The target was Immunity protein 50 from Bacillus.

Target sequence: MQNISEHNFSELLGQSVKEINPEVNLPLIIVFEDGRLTVECAWRIRNHREVQVGKPDYELTNSDGSRFRKIARKLLLNRKVQKIHHFSPISDLTIEFDENVFLDIFHDSSFFEGWQLNIGDNFHVSLPGGSLG

Starting minibinder sequence: SAAERFLFFAEQLKKNGSGPYDNLKKVYNVYDKRYKEETNPEDKEAIKKIKEALLEMMAKRKKKDKAEKKKKKKKN

Computed backbone of the complex, before any changes:
Amino acid sequence: MQNISEHNFSELLGQSVKEINPEVNLPLIIVFEDGRLTVECAWRIRNHREVQVGKPDYELTNSDGSRFRKIARKLLLNRKVQKIHHFSPISDLTIEFDENVFLDIFHDSSFFEGWQLNIGDNFHVSLPGGSLG
Amino acid sequence: SAAERFLFFAEQLKKNGSGPYDNLKKVYNVYDKRYKEETNPEDKEAIKKIKEALLEMMAKRKKKDKAEKKKKKKKN
Repeated sequence: MQNISEHNFSELLGQSVKEINPEVNLPLIIVFEDGRLTVECAWRIRNHREVQVGKPDYELTNSDGSRFRKIARKLLLNRKVQKIHHFSPISDLTIEFDENVFLDIFHDSSFFEGWQLNIGDNFHVSLPGGSLG
Repeated sequence: SAAERFLFFAEQLKKNGSGPYDNLKKVYNVYDKRYKEETNPEDKEAIKKIKEALLEMMAKRKKKDKAEKKKKKKKN
């Protein structure tokens, strides 16, 4: 079981999601008022009870995938960040938004980076293997 | 492909990258090691693009930090 780290990414708190990339062939990109999160690793959007959209759903190339991408956008757009949980030593994230929306991010590669977060003058990356850069 | 994923990361670094110099250096050293160990030519070239993006970010941060130091000296 991983521990919640002391990184709280406070600059992102209270920011609203301004844009989600619509393209099926790109990783999930979430643009905030003053920040940007790119997720190349495993992720899911959920509430307290169930997964609403996962990365495999989002990446389908059929009409179901198109529907899931619209749902993901509807769930995230204009939501405000209430809390970010960073886990260590493998850098998973959980972002709590208002209105019972959660984004869980799971670093899942020894070979690749997982996610990147730019906030103001700060840059963070989950490095191959999962450590925080 | 692996090369495509590395190139995407390099592109994101070039577009949006900024950070403290020491943090960028740490990330650079990770990919410098990966570059030296990589034997697949396409992957190696893509990792080189990540290194180049990080070096550019480091140079920009060093210039910014130097300019801010000059501003503080002028105010004093």

All structures and binding changes here were predicted by a computational model, not measured.

The first mutant, F8E+N16Y+G17I, ranked far below the starting design. In the binder's first helix, F8 had rested against target P27, T38 and E40, while binder N16 and the adjoining loop residue G17 only grazed the target. The mutant could not be placed reliably, so its contacts were unknown. Putting a carboxylate beside target E40 may have cost packing and added repulsion, but the other mutations could have shared the blame.

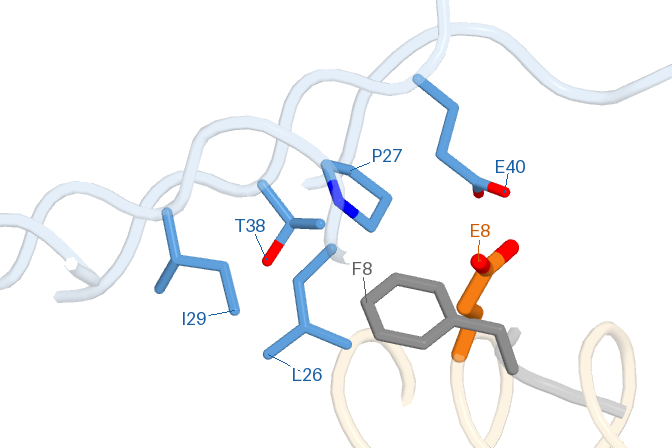
F8E laid onto the earlier design's pose near target P27, T38 and E40, with the old side chain gray, the new one orange and target residues blue. Only one of the repeated predictions is pictured each time, with dashes for its possible hydrogen bonds; the text goes by what most predictions agree on, which may be fewer bonds.

R5Y+Y31R was predicted to be severely damaging. Binder R5 had formed a salt bridge with target E40 and hydrogen bonds to the backbone of E40 and E113, while binder Y31, in the second helix, had hydrogen-bonded to target E113 and leaned on P128. No dependable complex emerged, suggesting that an arginine and a tyrosine in exchanged places could not rebuild this network.

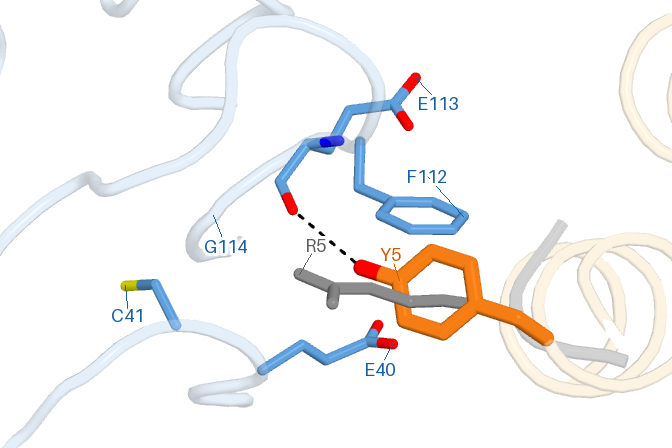
R5Y beside target E40, F112 and E113.

F9H+Q12F+V30A also ranked far worse. Binder F9 had nestled among target E113, Q116, F123 and V125, binder Q12 had hydrogen-bonded to target R36, and binder V30 had touched target L127. The mutations made a ring more polar, removed a hydrogen-bonding amide and shortened a nonpolar side chain. With the binding mode uncertain, their effects could not be separated.

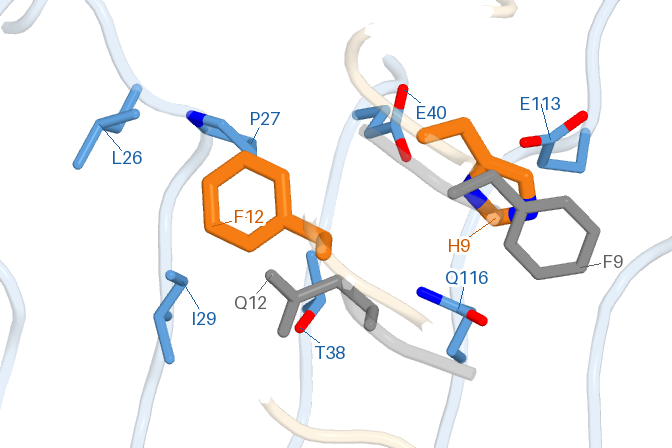
F9H and Q12F with target T38, E40, E113 and Q116.

L13H was predicted to weaken binding. In the first helix, histidine kept leucine's contact with target F123 and added hydrogen bonds to target E113 and Q116. However, binder R5 lost its bonds to the target backbone, and binder F9 lost contact with target Q116. The new polar interactions apparently did not repay the disturbance to their neighbours.

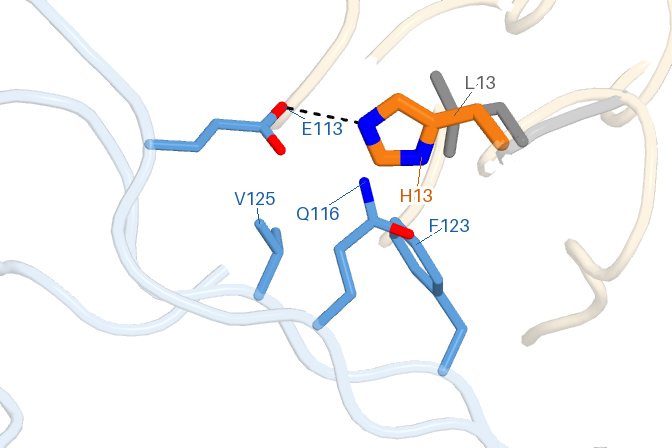
L13H among target E113, Q116, F123 and V125.

P20K+N23T ranked higher and became the best design so far. Binder loop position 20 only skimmed target D121 and N122, before and after. In the second helix, N23 had lacked a steady partner, whereas threonine lightly brushed target F123 and G133. Such faint contacts did not clearly explain the gain or show which mutation supplied it.

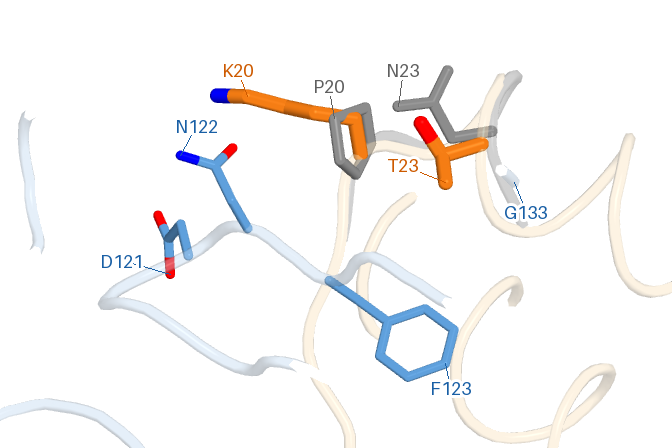
P20K and N23T near target D121, N122, F123 and G133.

Built on that design, F9I+R34I was expected to be a much weaker binder. Isoleucine at binder position 9 reached target E113 but no longer Q116, F123 or V125, and at position 34 it gave up a hydrogen bond to the backbone of target F111. Binder R5 also lost its bonds to the target backbone. A short, branched side chain probably filled the ring's space poorly, though F9I was not tested alone.

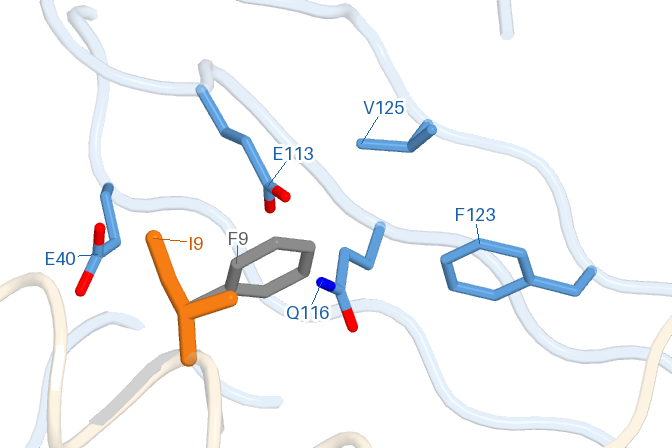
F9I with target E113, Q116, F123 and V125.

F8E+L13M+E38I ranked lower than the best design so far. Binder F8 had covered target L26, P27, T38 and E40, of which glutamate retained only P27. Methionine preserved the contact between binder position 13 and target F123, and binder loop residue E38 had been marginal. The lost aromatic packing seemed the likeliest cause, although the mutations were not separated.

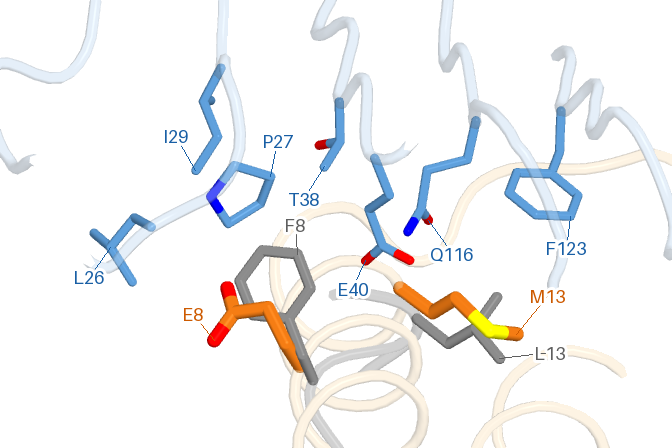
F8E and L13M with target L26, P27, T38, E40 and F123.

R34K was predicted to strengthen binding and was carried forward. From the binder's second helix, lysine kept arginine's hydrogen bond to the backbone of target F111 and also lay against target P128. Its slimmer chain may have fitted the proline ring better while preserving the positive charge.

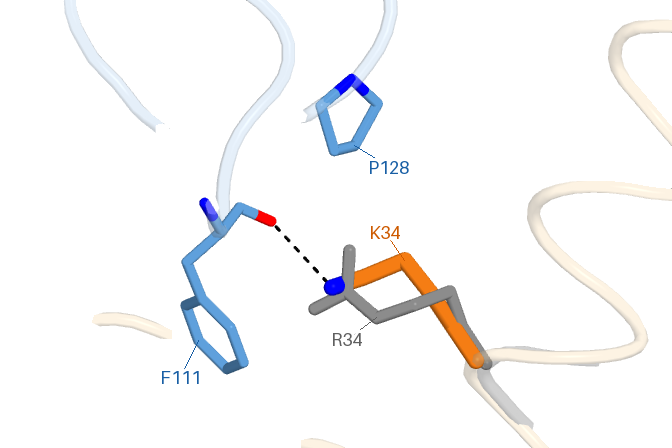
R34K beside target F111 and P128.

With R5M, the design ranked worse. Methionine still lay along target E40 and F112, but the salt bridge to E40 and the hydrogen bonds to the E40 and E113 backbone disappeared. This single mutation suggested that a long side chain was not enough at binder position 5, and that arginine's charged, hydrogen-donating tip mattered.

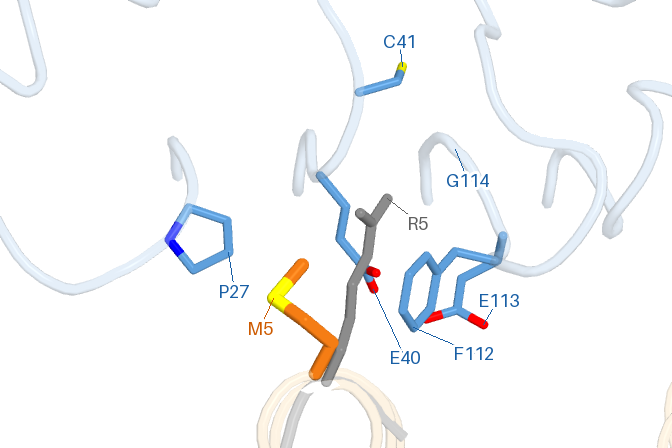
R5M near target E40, F112 and E113.

L24N was predicted to be tolerated, ranking about level with the best design so far, and was not kept. Both side chains at this second-helix position made only glancing contact with target F123, which probably explained why the change in polarity mattered so little.

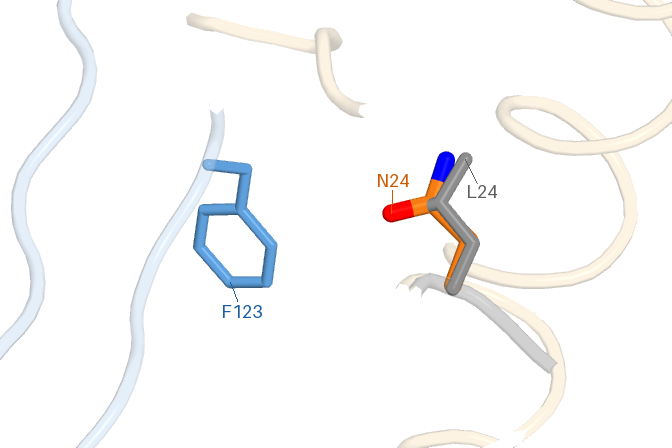
L24N beside target F123.

Y21L+T23V+D43T was predicted to be advantageous and became the best design so far. Valine resembles threonine with a methyl in place of the hydroxyl, and at binder position 23 it turned a light touch on target F123 and G133 into firm packing. Binder position 21 had no stable target contact either way, and position 43 lost a faint one with target F111. T23V was thus a plausible contributor, but no mutant isolated it.

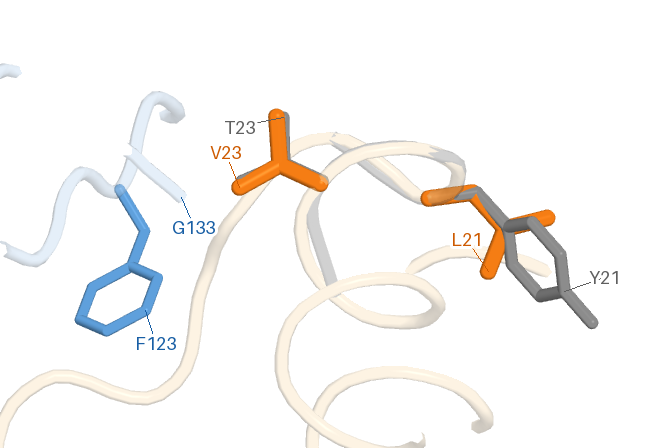
T23V and Y21L with target F123 and G133.

R5N+K20I ranked far below this new design. Binder K20 had sat at the fringe of target D121 and N122, whereas R5 had been closely engaged with target E40, F112 and E113. The mutant yielded no trustworthy arrangement on the target. Asparagine presumably lacked the reach and charge to replace arginine, although K20I may have added to the harm.

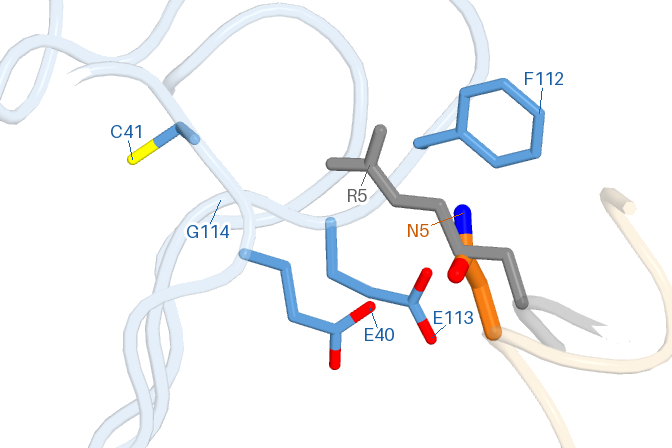
R5N with target E40, F112 and E113.

S18K+K66A+K73G left predicted binding about unchanged and was set aside. In the binder's loop, lysine replaced serine's slight contacts with a salt bridge to target D121, while positions 66 and 73 in the third helix had no lasting target partners. Salt bridges often gain little because their charges must shed water, though the other mutations could also have masked a benefit.

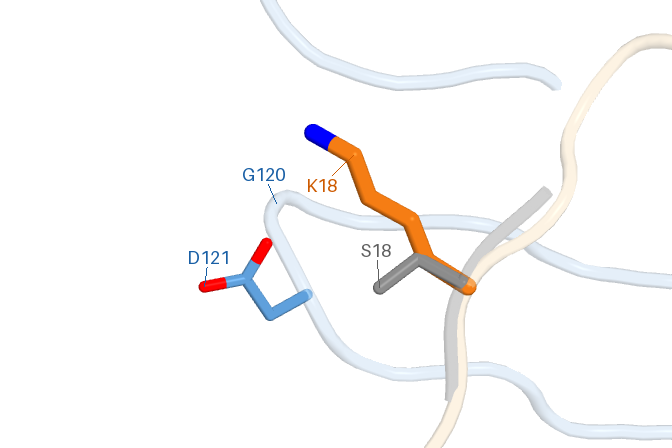
S18K near target G120 and D121.

F9L+N16K was expected to be a weaker binder. Leucine at binder position 9 held on to target E113 and Q116 but lost F123 and V125. Binder N16 had both packed against and hydrogen-bonded to target N118, whereas lysine offered only a backbone hydrogen bond. Either change could have hurt, but the pattern echoed F9I, where an aliphatic side chain also covered less than the ring.

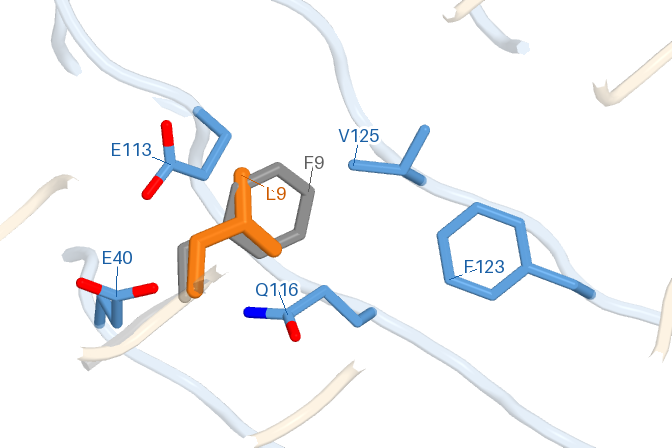
F9L among target E113, Q116, F123 and V125.

S18L ranked about the same as the best design so far and was not adopted. Like serine, leucine merely brushed target N118 and F123. Binder G19 lost its backbone bond to target D121, and binder F9 its contact with target F123. New interactions, including a salt bridge from binder R61 to target D121, may have compensated.

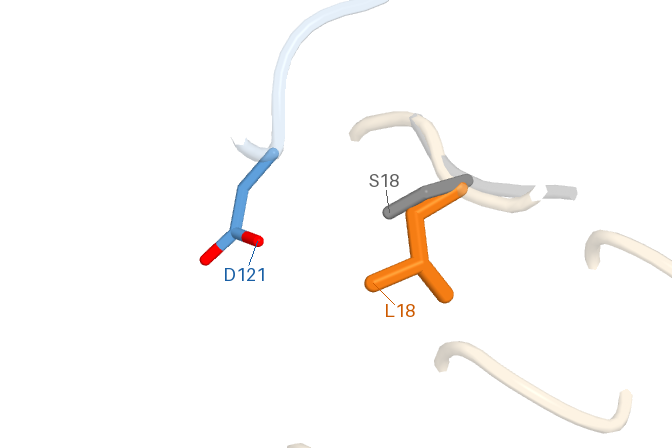
S18L beside target D121.

N16D was predicted to be neutral, so asparagine stayed. At the end of the binder's first helix, aspartate remained against target N118 but exchanged the hydrogen bond to it for a salt bridge with target R36. The trade appeared to be roughly even.

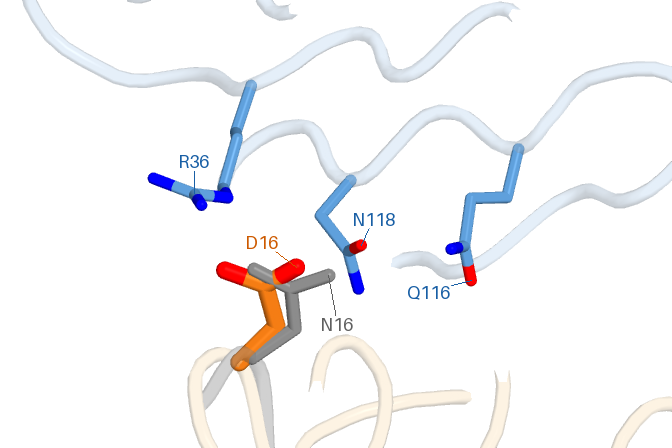
N16D with target R36, Q116 and N118.

V27H was predicted to weaken binding greatly. In the second helix, histidine kept valine's contacts with target V125 and L127 and even reached G133, while packing was lost between binder F9 and target F123, and between binder N16 and target N118. The contacts alone did not explain so large a drop. A bigger, polar ring probably suited this nonpolar patch poorly.

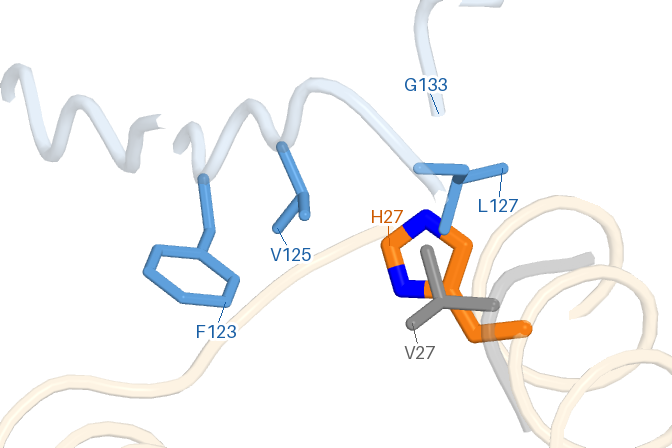
V27H against target F123, V125, L127 and G133.

K34M was predicted to be tolerated but brought no clear gain, so lysine remained. Methionine stayed against target P128 and packed against target F111 instead of hydrogen-bonding to its backbone, while binder V23 lost touch with target G133. Since isoleucine had scarcely reached this patch, a long, flexible side chain may have mattered more than charge at binder position 34.

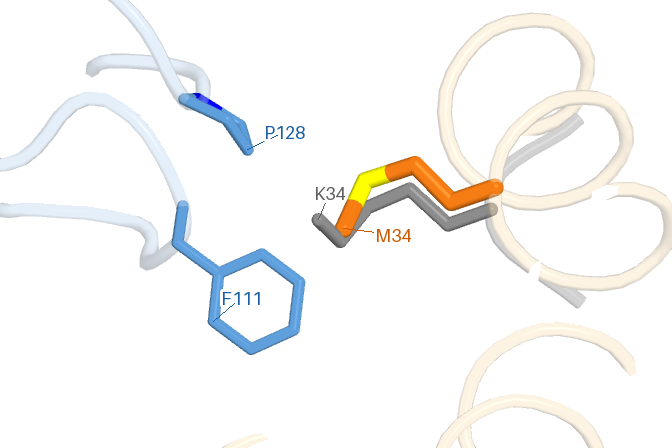
K34M beside target F111 and P128.

S18E+V27F ranked far lower than the best design so far. Glutamate brought a like charge close to target D121, and binder G19 lost its backbone bond to that residue. Phenylalanine added target F123 and G133 to valine's contacts, while binder F9 again parted from target F123. Repulsion may have contributed, but the resemblance to V27H suggested that a ring was too bulky at binder position 27, even a nonpolar one.

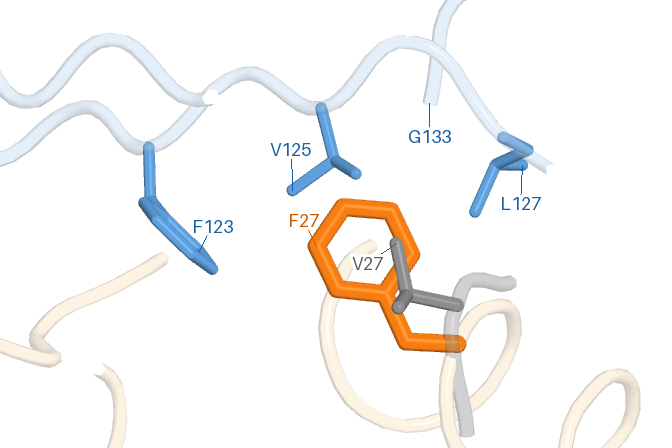
V27F against target F123, V125, L127 and G133.

The best design overall carried P20K+Y21L+N23V+R34K+D43T relative to the start, with position 23 reaching valine by way of threonine. It was predicted to bind far more strongly than the starting design, and its interface was modelled with confidence.

Final minibinder sequence: SAAERFLFFAEQLKKNGSGKLDVLKKVYNVYDKKYKEETNPETKEAIKKIKEALLEMMAKRKKKDKAEKKKKKKKN

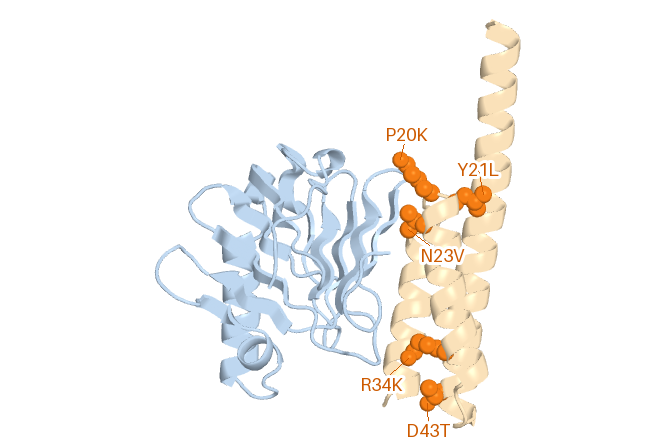
The whole final complex, with the target pale blue, the binder pale orange and the side chains that differ from the start shown as orange spheres.

Against this target, the predictions favored keeping the binder's first helix anchored by an arginine and aromatic rings. Binder R5 paired with target E40 and bonded to the nearby backbone, and every mutant that replaced it ranked lower. Binder F8 covered the patch around target P27 and T38, while binder F9 spanned target E113, Q116, F123 and V125. Mutants lacking either phenylalanine also fared worse, though all carried other mutations. At binder position 13, leucine was preferred to histidine, despite the latter's extra hydrogen bonds.

In the second helix, the predictions favored compact nonpolar side chains, with binder V27 against target V125 and L127 and, less certainly, binder V23 against target F123 and G133. Position 34 suited a long, slender side chain, lysine or methionine, beside target F111 and P128. Binder Q12 and Y31 supplied hydrogen bonds to target R36 and E113, respectively, but neither was tested alone. Binder positions 16, 18 and 24 allowed some variation without a clear gain.

The predictions argued against rings at binder position 27, uncharged replacements for binder R5 and smaller side chains at position 9. More tentatively, they disfavored negative charges at binder positions 8 and 18, next to target E40 and D121.